# Side-chain changes in a minibinder against the enteropeptidase SRCR domain

The starting design is a 66-residue minibinder that rests two loops and parts of two helices on its target, the SRCR domain of human enteropeptidase.

Starting design: QKFRLTEAFFRRQREFLRRAKAASGGKRVRLPPETELILIPDVATPGEIDRNLAIVDAKLAKKEAK

Target: VRFFNGTTNNNGLVRFRIQSIWHTACAENWTTQISNDVCQLLGLGSGNSSKPIFPTDGGPFVKLNTAPDGHLILTPSQQCLQDSLIRLQCNHKS

Here is the predicted structure of the unmutated complex.
């Protein structure tokens, strides 16, 4: 998992490497829990803030959801709802 | 197809990262393209592997503490 197009190493678009292809995370169904989980995967503490943005480029994309037991679920997709990506900021810097 | 970041997923990532580090001989390694979701780049240094192992170990330690 990586940040892309951030101002520092603790913010930006979120990308996951799935089967050797980088997928950009959709804003759809994004929650504070997802922000915290993604920042922990990045080693950057908890989520500070997030907002939807409109892409300038095409995919591929990934949709994030939380299962009832709290684990993340990633679903590769060709489009994001309303063409919205997520911009995330974590509390810590690496 | 869906990818679920469960305890089993993190155990598989830990094993994968341990093998990649052992195979590296202290050099950069290319990670296999057919693996499941990978939390690090497709070419990684030993330091990047160690950083990701620490993250995975922390995730697994929280689950095992129950």

The binder's N-terminal loop pairs with the target's strand at Leu72 and Leu74, its middle loop runs past target Arg17, and both helices meet target Leu41. All structures and binding outcomes here come from computational prediction, not measurement.

## Trial 1: F3I/R4L

What do two aliphatic side chains do in the N-terminal loop?

Result: Predicted binding is about the same, so the starting design remains the current lead. Binder Ile3 keeps target Ile18 and the backbone bond to Leu74 but leaves Pro76, while binder Leu4 gives up target His71. The lost contacts may be dispensable or offset elsewhere.

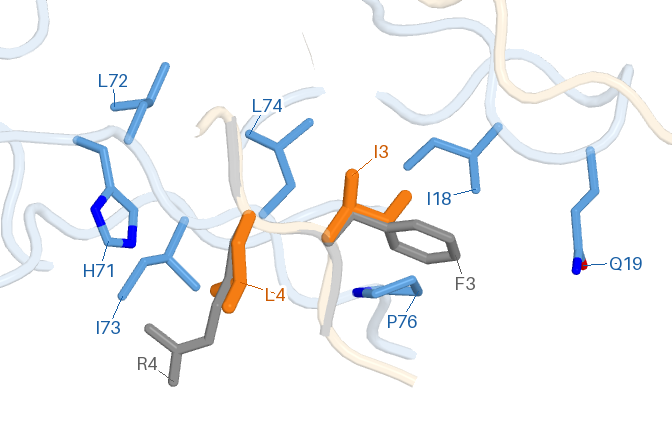
F3I/R4L near target Ile18, His71 and Pro76, with old side chains gray, new ones orange and target residues blue. Here and below, any dashes link polar atoms that lie close in one sampled model; the discussion ignores those that don't recur across predictions.

## Trial 2: P41D

How does an acid fare in place of this middle-loop proline?

Result: It is predicted to be tolerated, without gain, and is not kept. Packing against target Arg2 becomes a salt bridge, but the loop loses contacts with target Phe16 and Leu74, possibly cancelling any benefit.

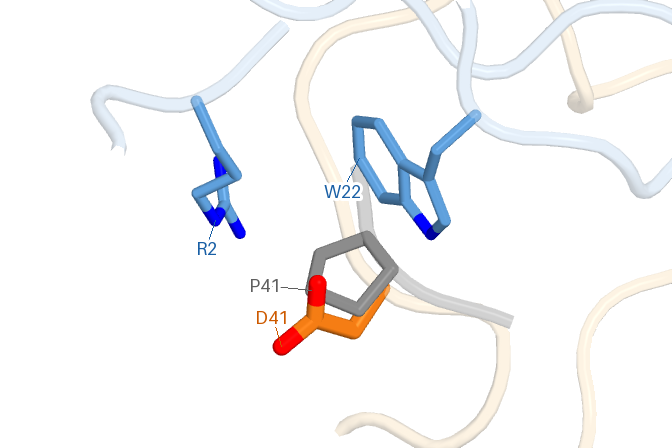
P41D beside target Arg2 and Trp22.

## Trial 3: K59M

What happens when methionine replaces a lysine in the second helix?

Result: The modelled interaction gets stronger, and this becomes the current lead. Binder Lys59 hydrogen-bonds to target Gln40; after the change, binder Lys62 takes that role. Met59 only grazes target Gln40 and Leu41, but a nonpolar side chain may suit the leucine's surroundings better.

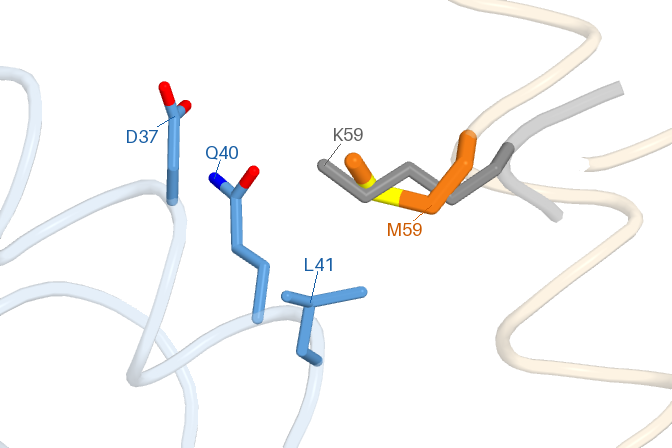
K59M beside target Asp37, Gln40 and Leu41.

## Trial 4: T6S/I38D

What follows from serine in the N-terminal loop and aspartate in the middle loop?

Result: Predicted binding is probably weaker, and neither change is kept. Binder Asp38 gains a salt bridge and backbone bond with target Arg17. Binder Ser6 still meets target His71, but binder Arg4 lets go of it. A similar loss is tolerated in trial 1, so the contacts offer no clear explanation.

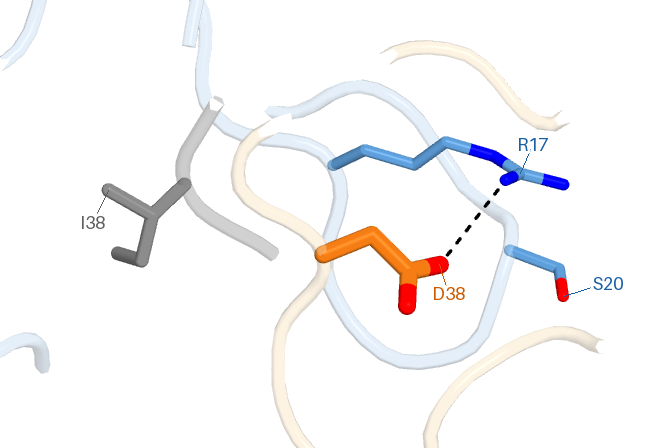
I38D near target Arg17 and Ser20, with the old binder overlaid on the new pose.

## Trial 5: F3Y/K63L

How do tyrosine near the N-terminus and leucine in the second helix affect binding?

Result: Together they are predicted to boost it, and both join the current lead. Binder Tyr3 preserves phenylalanine's contacts with target Ile18, Leu74 and Pro76. Binder Leu63 settles against target His71, which the lysine hardly reaches. That packing is a plausible cause, though neither change is tested alone.

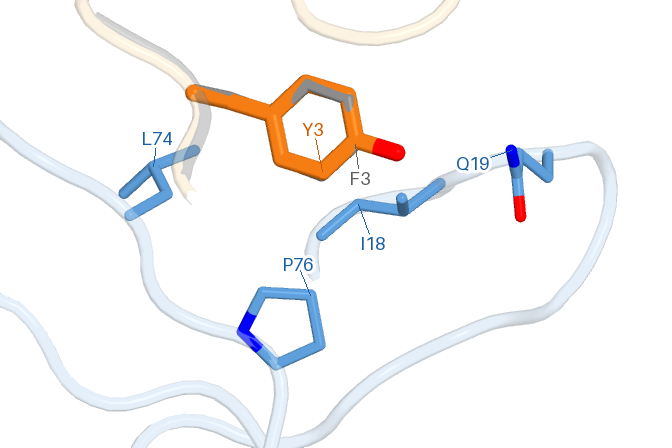
F3Y among target Ile18, Gln19, Leu74 and Pro76.

## Trial 6: K2T/T35P/I38Q/K66Q

What comes of changing both ends and the middle loop together?

Result: The modelled interaction holds roughly steady, and the current lead stands. Binder Gln38 adds packing and a backbone bond with target Arg17, while binder Thr2 keeps target Thr75 but loses Ile73. These effects may balance. Binder Pro35 and Gln66 make only glancing contact.

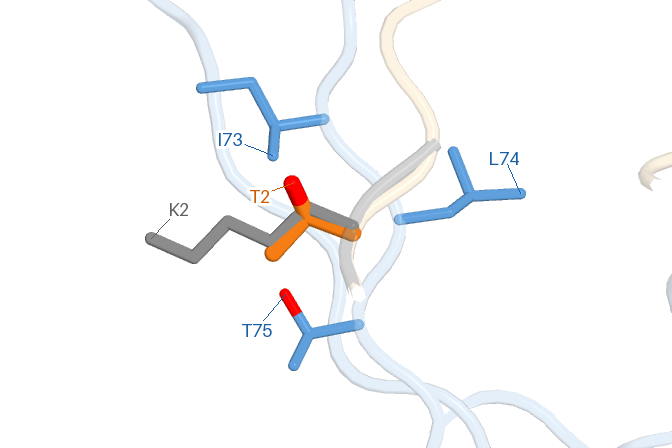
K2T beside target Ile73, Leu74 and Thr75.

## Trial 7: Q1F/R4Y/L5Q/I38F

What if the loops take three aromatic residues and a glutamine?

Result: The design is predicted to bind far more weakly and is set aside. It adopts a different pose, with binder Phe1 and Tyr4 against target Phe16 and binder Phe38 against target Arg2. Binder position 5 loses its backbone bond to target Leu72 and its packing on Leu72 and Leu74. Polar glutamine may suit that hydrophobic patch poorly, but any of the changes could contribute.

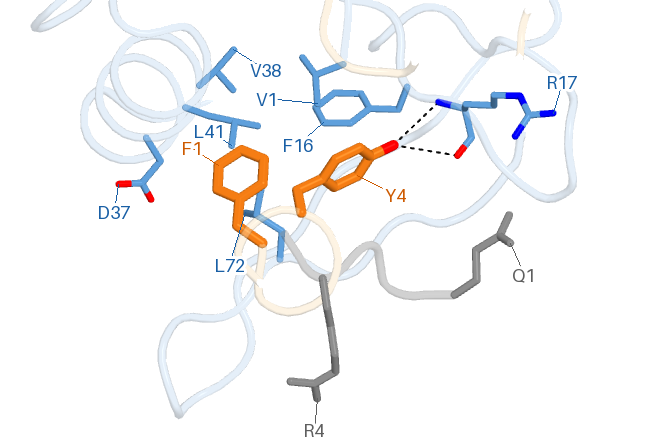
R4Y/Q1F near target Phe16, Leu41 and Leu72, with the old binder overlaid on the new pose.

## Trial 8: K2T/T35P

How do these two loop changes behave without their partners from trial 6?

Result: They are predicted to diminish binding, leaving the current lead in place. Binder Thr2 scarcely reaches target Ile73 and Thr75, where the longer lysine lies. Although binder Pro35 gains a backbone hydrogen bond to target Gln19, the second helix loses packing at target Leu41 and His71. The comparison suggests that I38Q/K66Q compensates in trial 6.

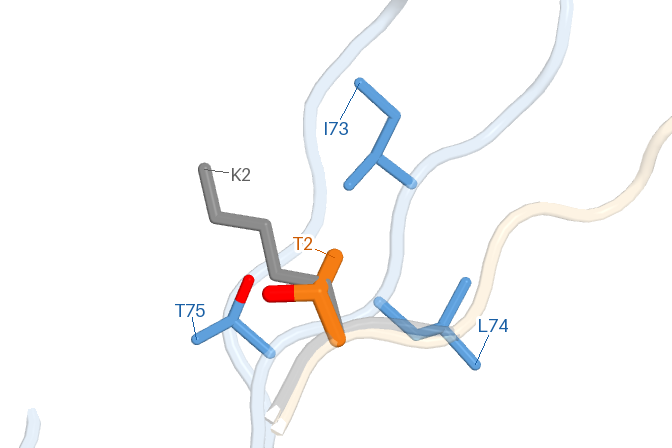
K2T with target Ile73, Leu74 and Thr75.

## Trial 9: Y3V/L5G/T6N/I40D

What is the effect of smaller or more polar loop residues?

Result: The modelled interaction gets much weaker, and the changes are dropped. No reliable pose emerges, so new contacts cannot be read. In the current lead, binder Tyr3 and Leu5 cover target Ile18, Pro76, Leu72 and Leu74. Glycine removes the leucine side chain and may also loosen the backbone pairing.

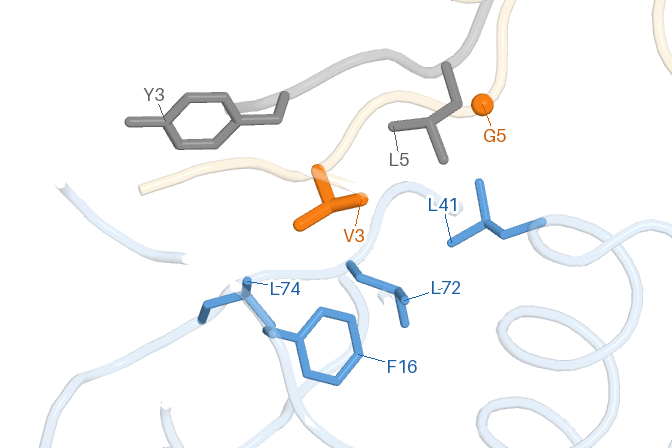
Y3V/L5G near target Phe16, Leu72 and Leu74, with the old binder overlaid on the new pose.

## Trial 10: L5Q/E36L

What happens when one loop loses a leucine and the other gains one?

Result: The pair is predicted to be severely damaging and is not kept. The binder's placement becomes uncertain. Its former Glu36 contacts target Arg17, Gln19 and Ser20, so that change may matter. Still, every design replacing binder Leu5 fares badly, which implicates this leucine without isolating it.

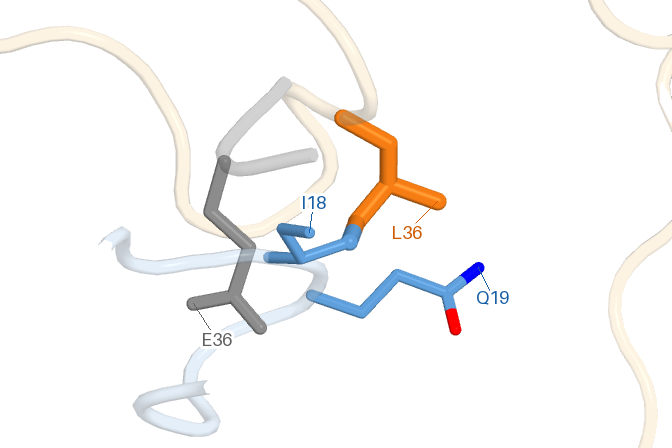
E36L near target Ile18 and Gln19, with the old binder overlaid on the new pose.

## Trial 11: T35P/I38Q/I40F/K66Q

How do three middle-loop changes combine with a C-terminal glutamine?

Result: This design is predicted to bind more tightly and becomes the current lead. Unlike the isoleucine it replaces, binder Gln38 lies against target Arg17 and pairs with its backbone. Binder Leu39 gains contacts with target Val1 and Phe16, and binder Arg51 bonds to target Gly43. The other three new residues have little or no contact. Relative to trial 6, retaining binder Lys2, adding Phe40, or both may make the difference.

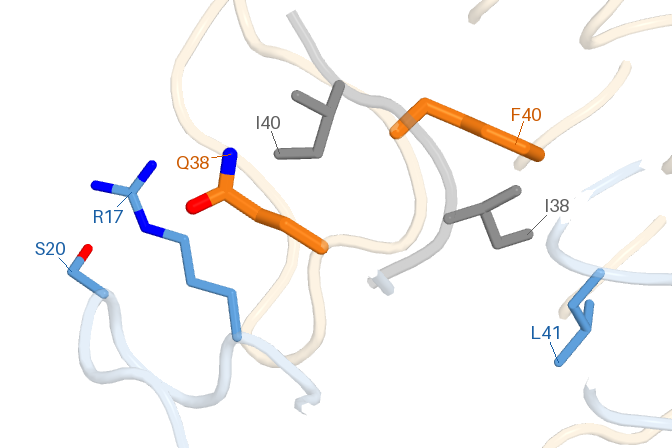
I38Q/I40F near target Arg17, Ser20 and Leu41, with the old binder overlaid on the new pose.

## Trial 12: F10V/Q38D/D42E/I55T

What do smaller helix residues do alongside new acids in the middle loop?

Result: Predicted binding falls sharply, so the current lead stays. Binder position 10 loses target Leu41, and binder Thr55 offers that leucine less nonpolar surface than isoleucine does. Poorer coverage there may explain the drop. Binder Asp38 forms a salt bridge with target Arg17 but lacks glutamine's packing, and binder Glu42 remains peripheral.

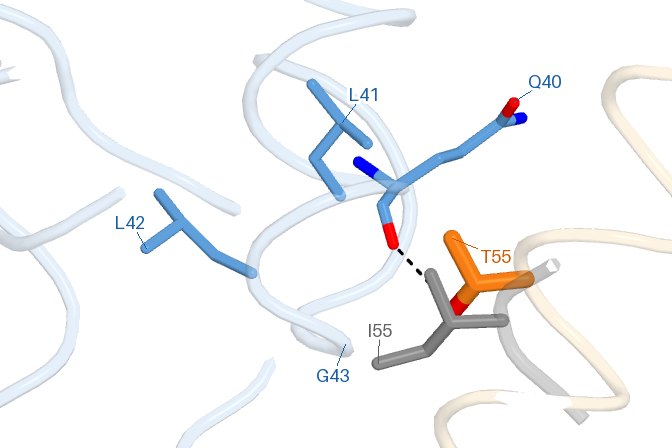
I55T beside target Gln40, Leu41, Leu42 and Gly43.

## Trial 13: Y3S/R51L

What if the N-terminal loop loses its ring and the second helix an arginine?

Result: The pair is predicted to be tolerated, with no advantage, and is not carried forward. Binder Ser3 loses target Ile18, Gln19 and Pro76 but keeps the backbone bond to Leu74. Binder Leu51 gives up arginine's bonds to target Leu42 and Gly43. These side-chain contacts appear nonessential.

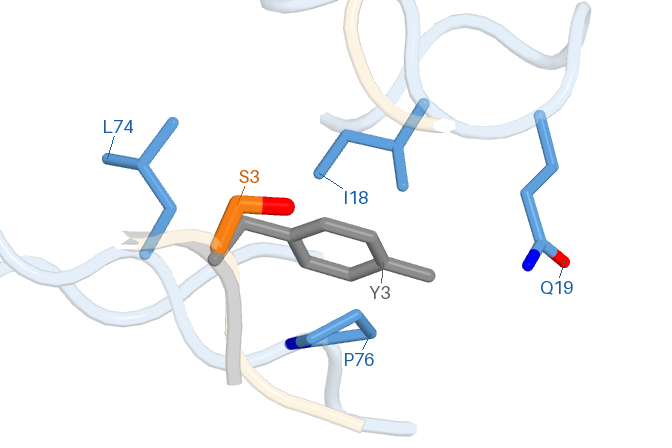
Y3S among target Ile18, Gln19, Leu74 and Pro76.

## Trial 14: D42E

Does the length of this middle-loop acid matter?

Result: The modelled interaction is essentially unchanged, and so the current lead remains. Binder Glu42 forms a salt bridge with target Arg17, which aspartate only brushes. Competition from water may limit that bridge's value.

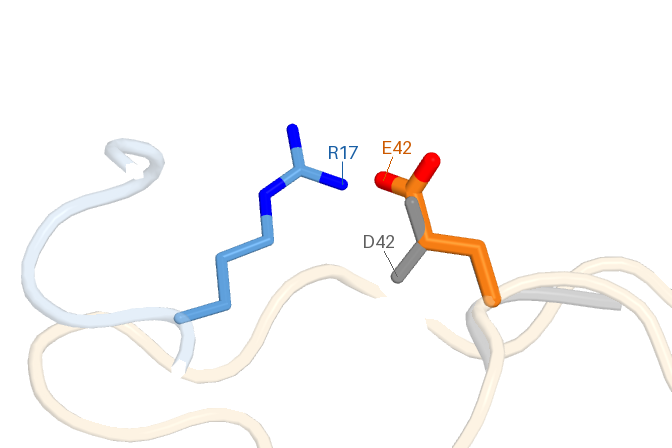
D42E beside target Arg17.

## The final design: F3Y/T35P/I38Q/I40F/K59M/K63L/K66Q

The best design overall comes from trial 11 and includes the changes from trials 3 and 5. It is predicted to bind far more tightly than the start, with a confidently modelled interface.

Final sequence: QKYRLTEAFFRRQREFLRRAKAASGGKRVRLPPEPELQLFPDVATPGEIDRNLAIVDAMLAKLEAQ

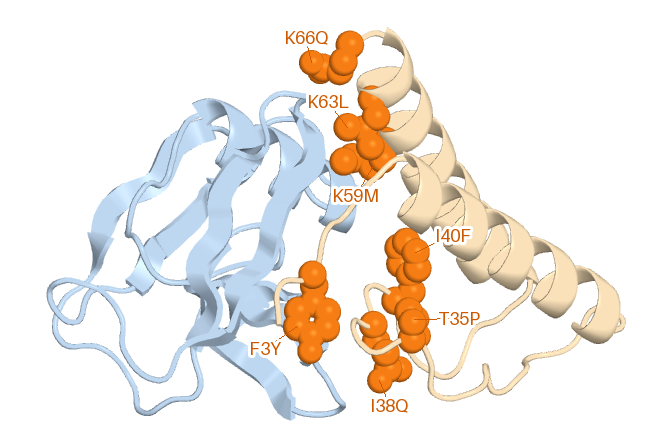
The final complex, with the target pale blue, the binder pale orange and side chains that differ from the start as orange spheres.

## What does this target want from a binder?

The predictions favor backbone pairing supported by hydrophobic packing. In the binder's N-terminal loop, that means leucine at position 5 against target Leu72 and Leu74, and probably a long side chain such as lysine at 2. Positions 3 and 4 are more permissive. In the middle loop, designs with glutamine at 38, against target Arg17, fare better than those with aspartate.

On the binder's helices, the predictions favor large nonpolar residues: Phe10, Ile55 and Met59 around target Leu41, and binder Leu63 against target His71. Only the methionine's benefit is shown in isolation.

They disfavor combinations that put glutamine or glycine at binder position 5 or shrink the residues covering target Leu41. Extra salt bridges to target Arg2 or Arg17 bring no predicted gain.